# Reading a nanobody interface, swap by swap

The surface this nanobody covers runs from the target's N-terminal loop across neighbouring helices, with greasy side chains set among charged ones. The target is the plasmid maintenance system killer protein of Chitinophaga barathri, or possibly one domain of it.

Target sequence: MIKSFRSKALRACWVDDNCYKLPQSILNKIRWILQIVDLAQAVPDDLCQLDLHPLKGNYKGYWSVKVNGNYRIVFTFINGNAYDVDYIDYH

Starting nanobody: QVQLQESGGGLVQAGGSLRLSCAASGQGLILIAMGWFRQAPGKEREFVALIRIKTGRAYYADSVQGRFTISRDNAETTVYLQMNSLKPEDTAVYYCAAWYEDVSNRDIFYRYWGQGTQVTVSS

Folding the sequences together gives this model.
């Protein structure tokens, strides 16, 4: 399950169903990604339908999911839980 | 501590209906979402339906879309699952789940499972 957010915008969308701070064009994909991540028990097996990449080095244990264009959702995943869920504008 | 009180299960004929209830209570409880999962013998627990407490936005598994309706009461502490056009494959233990924060630590989210209620659909 999703245990914590780093992004205030993603947190408001998840907690309050208030996603107005997120780009409208990618909102449905963001909601879909968050739902899959919340229901996942194992990574990568339960996230294989996403454009998922593991991060290395100083970000070991982080995963990155491409949303659209240069936007990504990143998180750590430990024992069925996702932590520090954030989104990154890659422009 | 959160508590979930589930009710409404039982035995029903195929094509029939049942309504499940789940009431959440707890000190310092801030509900985010509530929903239902089910587990048939020898299978893993699967998602059925979820409702966002603040907006009432509902989500359904494909297998129940159009047959099941999740709703909430005005106090936003009780959710209902109306199950119509029931099939033998809907036979399972149905578990209520609540996603919540504690007012004392709003940086971490929790999920609590109910004890489950048996739904049996006979052919």
């Amino acid at each position: 399950m999703i245990k914590s957010f780093r992004s205030k915008a993603l947190r408001a969308c998840w907690v309050d169903d208030n996603c107005y701070k997120l780009p409208q064009s990618i909102l449905n994909k963001i909601r879909w990604i968050l739902q899959i991540v919340d229901l996942a028990q194992a990574v990568p097996d339960d996230l294989c339908q996403l454009d998922l990449h593991p991060l290395k080095g100083n970000y070991k244990g982080y995963w990155s999911v491409k949303v659209n264009g240069n936007y990504r959702i990143v998180f750590t995943f430990i024992n069925g839980n996702a932590y520090d869920v954030d989104y990154i504008d890659y422009h | 501590q959160v508590q979930l009180q589930e009710s409404g299960g039982g035995l029903v004929q195929a094509g029939g209906s049942l309504r499940l209830s789940c009431a959440a209570s707890g000190q310092g409880l801030i509900l985010i979402a509530m929903g239902w999962f089910r587990q048939a013998p020898g299978k893993e627990r699967e998602f059925v339906a979820l409702i966002r407490i603040k907006t009432g936005r509902a989500y359904y598994a494909d297998s129940v879309q159009g047959r099941f309706t999740i709703s909430r009461d005005n106090a936003e502490t009780t959710v209902y699952l109306q199950m119509n056009s029931l099939k033998p494959e809907d036979t399972a233990v149905y578990y209520c789940a609540a996603w919540y924060e504690d007012v004392s630590n709003r940086d971490i989210f929790y999920r609590y499972w109910g004890q489950g209620t048996q739904v049996t659909v006979s052919s």

Residues are numbered sequentially along each chain, not by an antibody scheme. Every structure and outcome here is computed, and no affinity has been measured. Each design is built on and compared with the template, meaning the best design so far, which at first is the starting nanobody.

## Where CDR2 and CDR3 meet the target

The binder's Arg52, in CDR2, lies against the target's Trp14 and Asp17 and hydrogen-bonds to the Trp14 backbone. What does R52Y do?

Prediction: Computed binding goes down, and the nanobody has no reliable placement. Losing a positive charge beside Asp17 may be the cost in this setting.

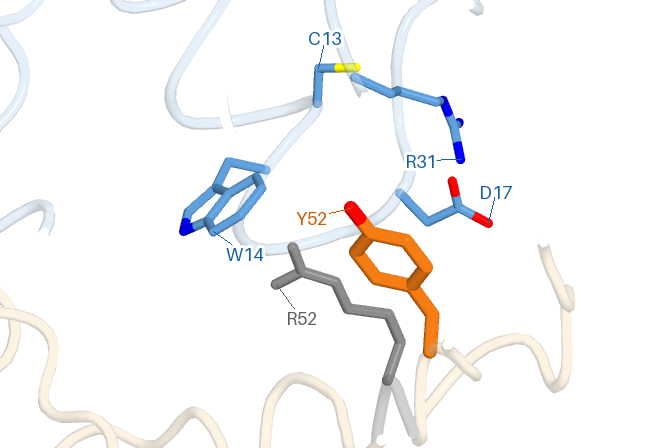
R52Y near the target's Trp14 and Asp17, with the old side chain gray, the new one orange and target residues blue. In every panel, a dashed line is a polar contact in that particular model; the description keeps to bonds found in a majority of the models.

What about R52Y + R57N + F109L + R111N? The binder's Arg57 forms a salt bridge with the target's Asp17 but sits near its like-charged Arg31. In CDR3, Phe109 hydrogen-bonds through its backbone to the target's Lys3 and touches Lys3, Ser4, Phe5, Arg11 and Val15, while Arg111 rests on the target's Met1.

Prediction: This is expected to be a far stronger binder, and it becomes the template. Tyr52 reproduces the arginine's contacts, and Asn57 hydrogen-bonds to Asp17 without repelling Arg31. Leu109 keeps the backbone bonds and touches Lys3, Phe5 and Val15, and Asn111 stays on Met1. Elsewhere, the binder's Tyr59 gains contact with Asp17, its Lys54 stops pressing against the target's Asp16, and its Arg106 no longer crowds Arg11. Shedding positive charge may help, but no single swap can take the credit. Evidently the effect of Tyr52 depends on its company.

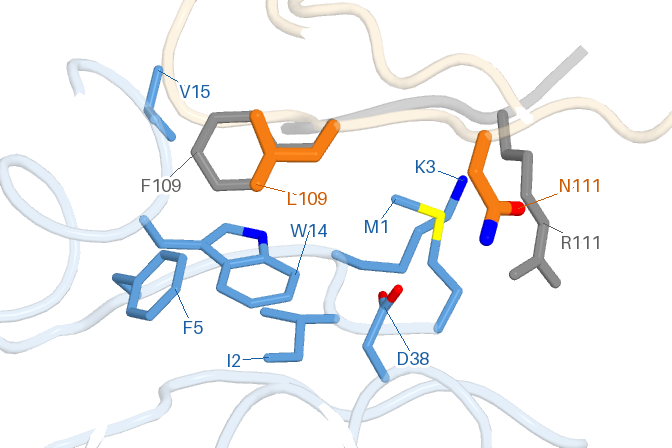
F109L + R111N, with the target's Met1, Lys3, Phe5 and Val15.

## Around the target's Trp14 and Val15

In CDR1, the binder's Ile32 leans on the target's Val15. How does I32D fare?

Prediction: Computed binding drops sharply, with no dependable model of the complex. Aspartate probably pays to shed its water beside a valine that offers nothing polar in return.

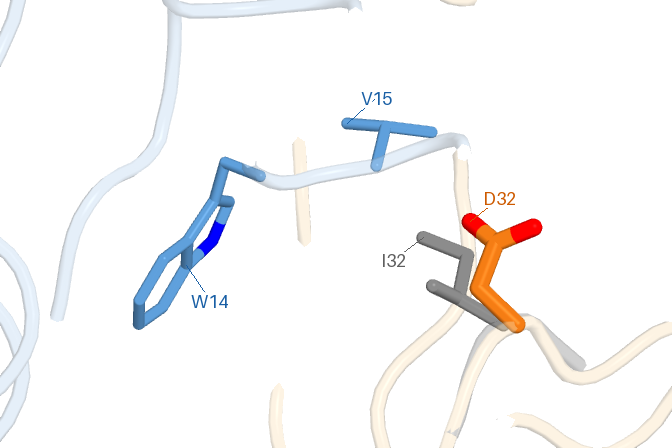
I32D laid onto the template's pose, near the target's Trp14 and Val15.

The binder's Tyr52 covers the target's Trp14 and Asp17 and bonds to the Trp14 backbone. What follows from Y52A?

Prediction: The swap is expected to hurt badly, and the binder's position becomes uncertain. A methyl group presumably cannot replace either the ring's surface or its hydrogen bond.

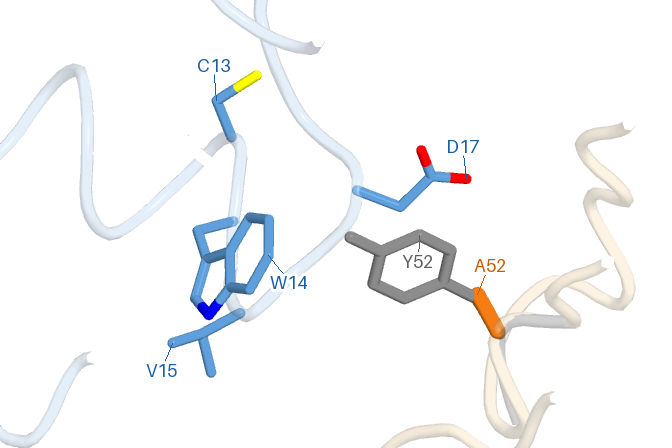
Y52A laid onto the template's pose, near the target's Trp14 and Asp17.

The binder's Leu109 nestles against the target's Lys3, Phe5 and Val15, with backbone bonds to Lys3. What happens with L109V?

Prediction: A much weaker binder is expected, with no convincing fit. Valine is also greasy, but it is shorter and branches next to the backbone, so it may not reach into this patch.

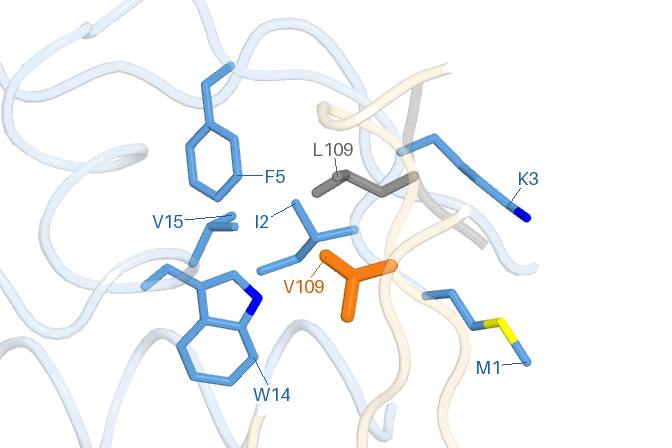
L109V, with the target's Lys3, Phe5 and Val15.

Where does Y52I + D107T + L109A + N111S lead? Besides the binder's Tyr52 and Leu109, it changes Asp107, which grazes the target's Lys3, Ser4 and Arg11, and Asn111, which touches Met1.

Prediction: Computed binding falls steeply and no arrangement is trustworthy. Removing a hydrogen-bonding ring and shrinking the leucine are both plausible causes, but the swaps cannot be separated.

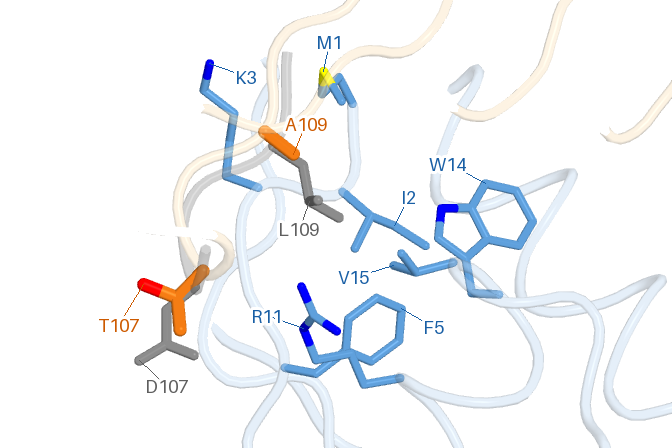
L109A + D107T laid onto the template's pose, near the target's Lys3, Phe5, Arg11 and Val15.

## The charged flanks and the N-terminal loop

The binder's Tyr59, in CDR2, touches and hydrogen-bonds to both Asp17 and Arg31 of the target. What is the effect of Y59R?

Prediction: It is expected to hurt greatly, leaving the docking unresolved. Arginine could pair with Asp17, but it would probably repel Arg31, whereas a neutral hydroxyl can serve both.

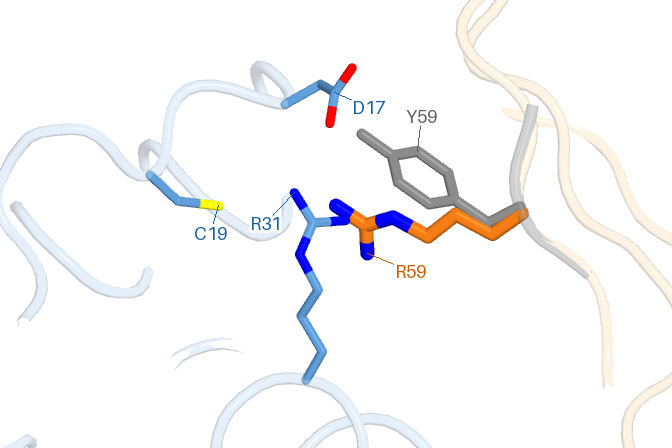
Y59R laid onto the template's pose, near the target's Asp17 and Arg31.

How does R106P + L109Q + Y110K + N111R turn out? In the binder's CDR3, Arg106 bonds through its backbone to the target's Arg11, Leu109 sits by Phe5 and Val15, Tyr110 brushes Met1 and Lys3, and Asn111 touches Met1.

Prediction: Computed binding goes far down, without a credible complex. Proline could reshape the loop, glutamine is polar, and new positive charges would sit near Lys3. Any of these might contribute.

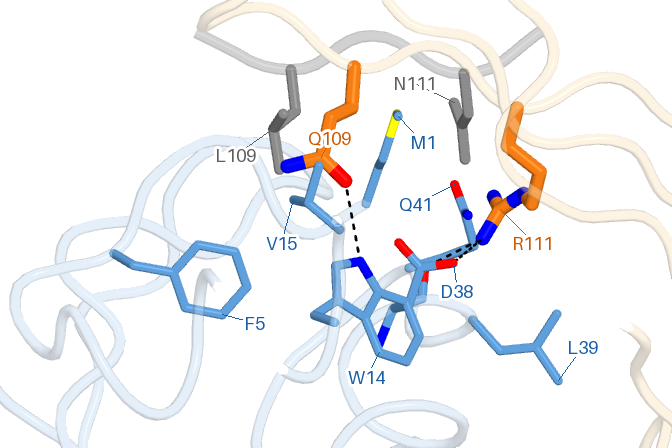
L109Q + N111R, with the target's Met1, Phe5, Val15 and Leu39.

What about L109Q alone, replacing the binder's leucine against the target's Lys3, Phe5 and Val15?

Prediction: This too is expected to be a far weaker binder, and its placement is doubtful. One swap is enough for a large loss. Glutamine has the length that valine lacks, so the site seems to need both reach and nonpolar character.

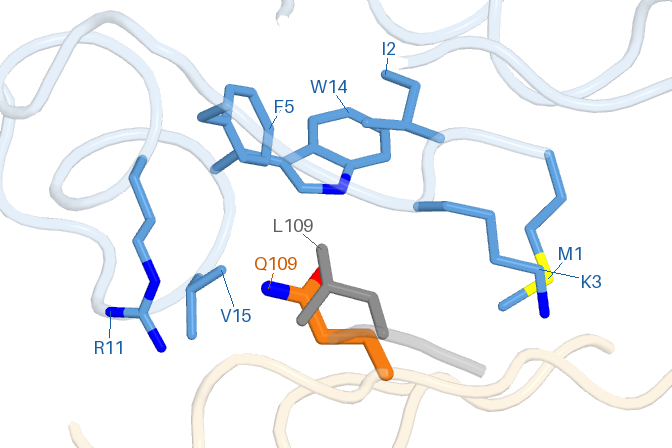
L109Q, with the target's Lys3, Phe5 and Val15.

The binder's Arg106 holds the target's Arg11 through a backbone hydrogen bond. What does R106N bring?

Prediction: Computed binding goes up, and this design becomes the template. Asn106 makes the same bond, so the contacts do not explain the gain. Less positive charge in the general vicinity of Arg11 is one possibility.

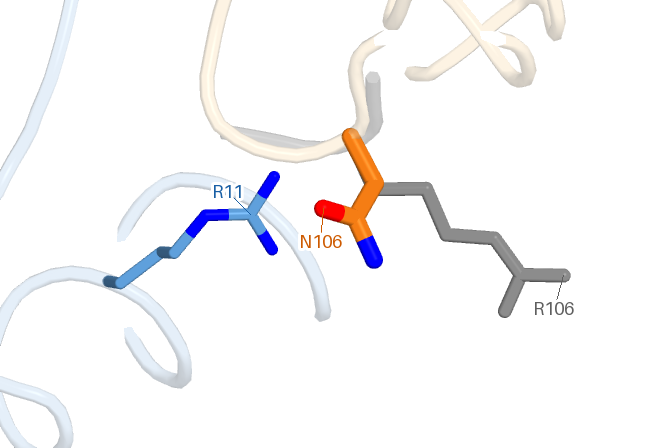
R106N, with the target's Arg11.

Back in CDR2, the binder's Thr55 touches and hydrogen-bonds to the target's Asp17. How does T55E compare?

Prediction: The swap is expected to hurt severely, and no clear binding position emerges. It trades a small hydrogen-bond donor for a longer acid that Asp17 and the adjacent Asp16 would likely repel.

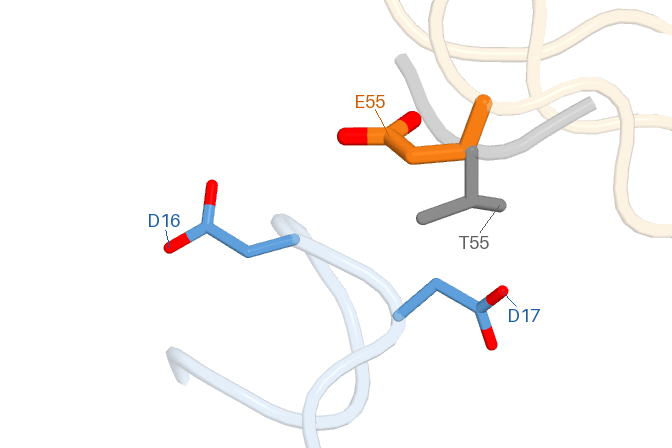
T55E laid onto the template's pose, near the target's Asp16 and Asp17.

What comes of I32F + Y52T + N106L + D107E? The binder's Ile32 meets the target's Val15, Tyr52 meets Trp14 and Asp17, Asn106 bonds to Arg11, and Asp107 skims Lys3, Ser4 and Arg11.

Prediction: Expect a much weaker binder, with no settled orientation. Threonine may be too short to bond as Tyr52 does, and phenylalanine may crowd Val15, but neither swap is isolated here.

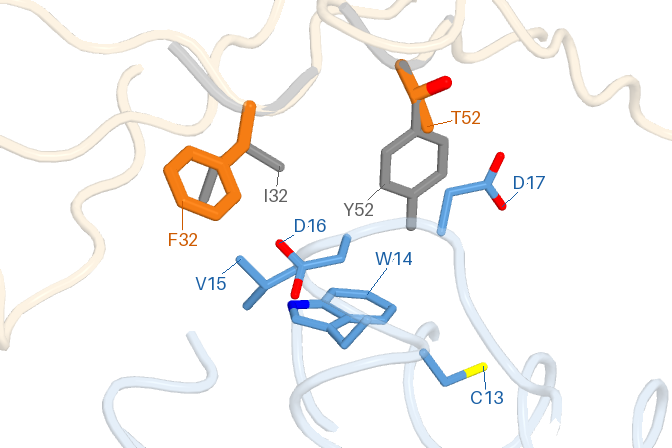
Y52T + I32F laid onto the template's pose, near the target's Trp14, Val15 and Asp17.

## CDR2 against Trp14, Asp17 and Arg31

The binder's Tyr52 lies on the target's Trp14 and Asp17, hydrogen-bonded to the Trp14 backbone. What happens when Y52F removes only its hydroxyl?

Prediction: Computed binding goes down a long way. The nanobody docks differently, with Phe52 against the target's Ile36, Ala40 and Asp46. This suggests that the hydroxyl's bond helps fix the original arrangement.

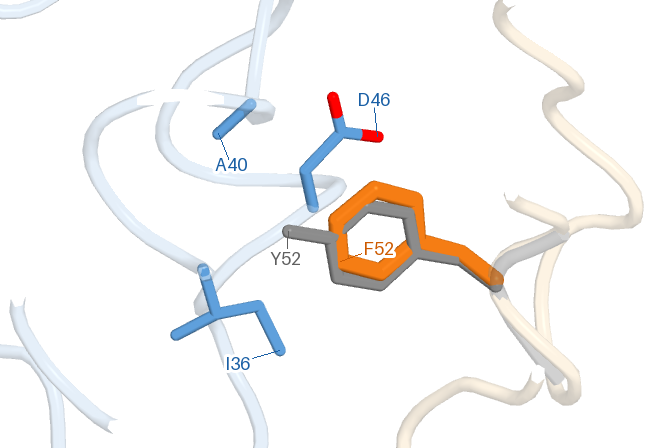
Y52F, with the template laid onto the new pose, near the target's Ile36, Ala40 and Asp46.

The binder's Tyr59 bridges the target's Asp17 and Arg31 with hydrogen bonds. How does Y59M do?

Prediction: It is expected to hurt. Met59 only grazes Arg31, and the binder's Lys54 loses its salt bridge to the target's Asp16. Methionine brings no conflicting charge, but it apparently cannot stand in for the ring and hydroxyl.

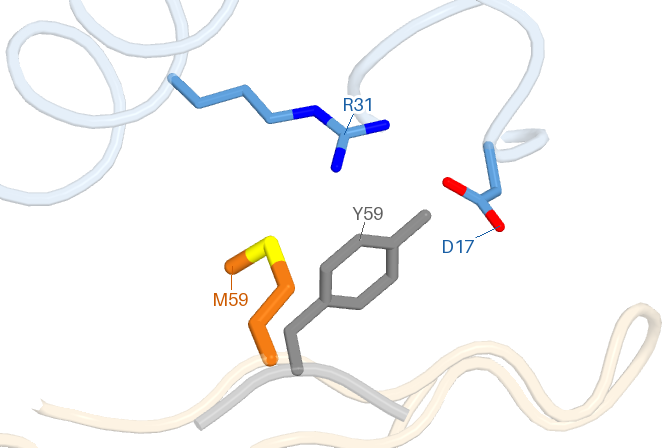
Y59M, with the target's Asp17 and Arg31.

And Y52L, where the binder's tyrosine covers the target's Trp14 and Asp17?

Prediction: A far weaker binder is expected, and the complex cannot be modelled with assurance. Leucine offers nonpolar bulk but, like alanine and phenylalanine, has no side-chain donor for the Trp14 backbone, which may be the common problem.

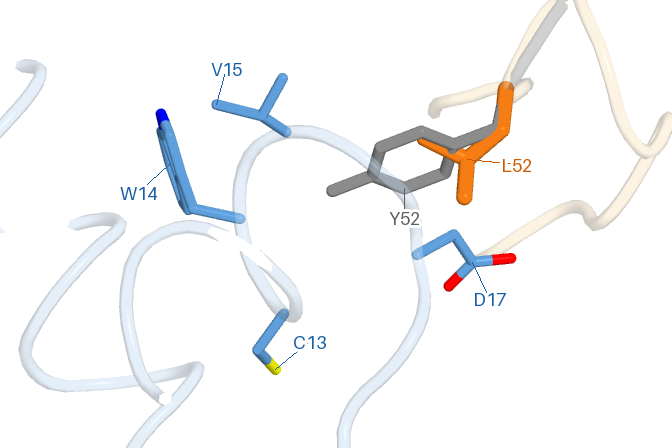
Y52L laid onto the template's pose, near the target's Trp14 and Asp17.

What does Y59K do to the binder's link between the target's Asp17 and Arg31?

Prediction: Computed binding plunges, and the docking is uncertain. Both positive replacements for Tyr59 cost more than neutral methionine, which fits repulsion by Arg31 on top of the lost bridge.

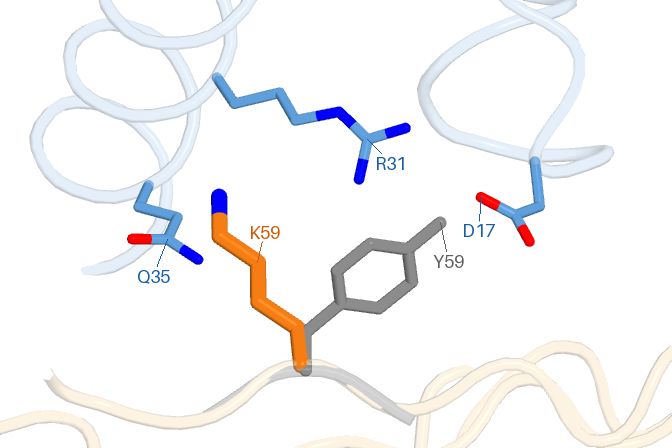
Y59K laid onto the template's pose, near the target's Asp17 and Arg31.

## The Lys3 edge and the Trp14 patch

In CDR3, the binder's Ile108 makes only glancing contact with the target's Lys3 and Ser4. What does I108Y change?

Prediction: The swap is expected to help, and it joins the template. Tyr108 settles against Lys3 and Ser4 and reaches the target's Tyr83. The broad ring probably covers surface that isoleucine leaves open.

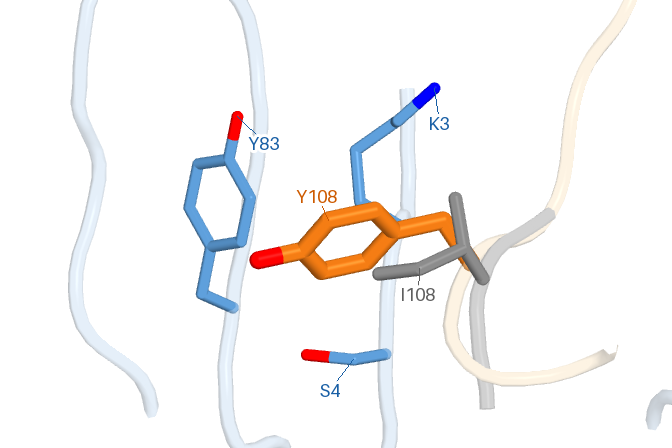
I108Y, with the target's Lys3, Ser4 and Tyr83.

With the binder's Tyr108 resting on the target's Lys3, Ser4 and Tyr83, how does Y108E fare?

Prediction: Computed binding goes down. Glu108 touches only Lys3, without forming a salt bridge, and a new contact between the binder's framework Phe47 and the target's Gln35 does not compensate. Coverage seems to matter more here than opposite charge.

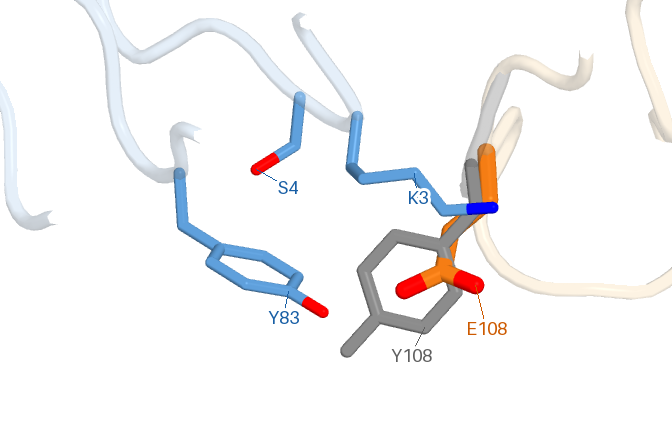
Y108E, with the target's Lys3, Ser4 and Tyr83.

What about Y52W, a larger ring in place of the binder's tyrosine on the target's Trp14 and Asp17?

Prediction: This is expected to be a much weaker binder. It adopts a different pose, with Trp52 against the target's Ile36, Leu39, Ala40, Asp46 and Leu47, hydrogen-bonding to Asp46. Tryptophan has a donor, but its size and geometry probably do not suit the original site.

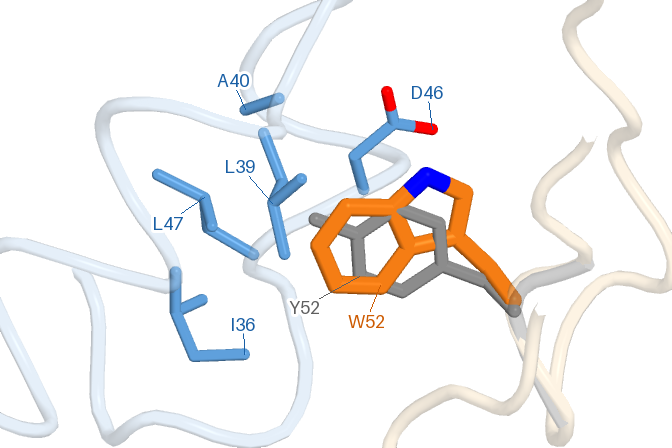
Y52W, with the template laid onto the new pose, near the target's Ile36, Leu39, Ala40, Asp46 and Leu47.

## What this target wants

The best design overall carries R52Y + R57N + R106N + I108Y + F109L + R111N. It is predicted to bind far more strongly than the starting nanobody, and its interface is modelled with confidence.

Final nanobody: QVQLQESGGGLVQAGGSLRLSCAASGQGLILIAMGWFRQAPGKEREFVALIYIKTGNAYYADSVQGRFTISRDNAETTVYLQMNSLKPEDTAVYYCAAWYEDVSNNDYLYNYWGQGTQVTVSS

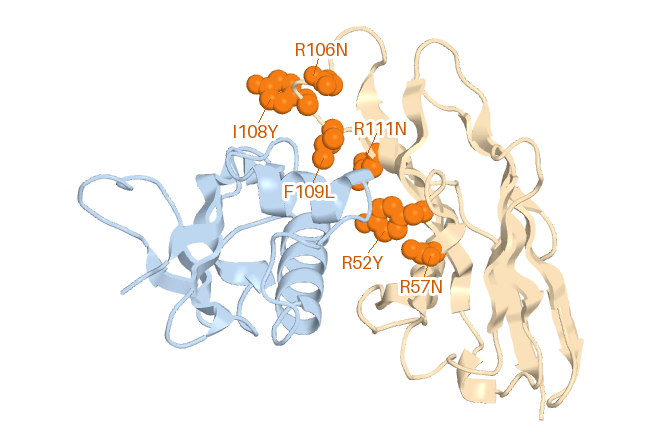
The whole final complex, with the target pale blue, the binder pale orange and side chains that differ from the start as orange spheres.

In the binder's CDR2, the predictions favor neutral hydrogen-bonding side chains. Tyr52 reaches the target's Trp14 backbone, Thr55 and Asn57 bond to its Asp17, and Tyr59 bridges Asp17 and Arg31. Tyrosine at 52 succeeds only alongside other swaps, but once it is established, every replacement tried is expected to hurt.

On the nonpolar surface, they favor the binder's Ile32 against the target's Val15 and Leu109 against Phe5 and Val15, with the backbone of 109 bonded to Lys3. Nearby, they prefer a broad ring at binder position 108 and neutral asparagine over arginine at 106. The binder's Asn111 touches the target's Met1, Trp99 bonds to Asp38, Glu101 pairs with Arg11, and framework Phe37 and Trp113 cover Leu39, though none of these is tested alone.

The predictions argue against an acid at binder positions 32, 55 or 108, a positive charge at 59, a short or polar side chain at 109, and losing the hydroxyl at 52.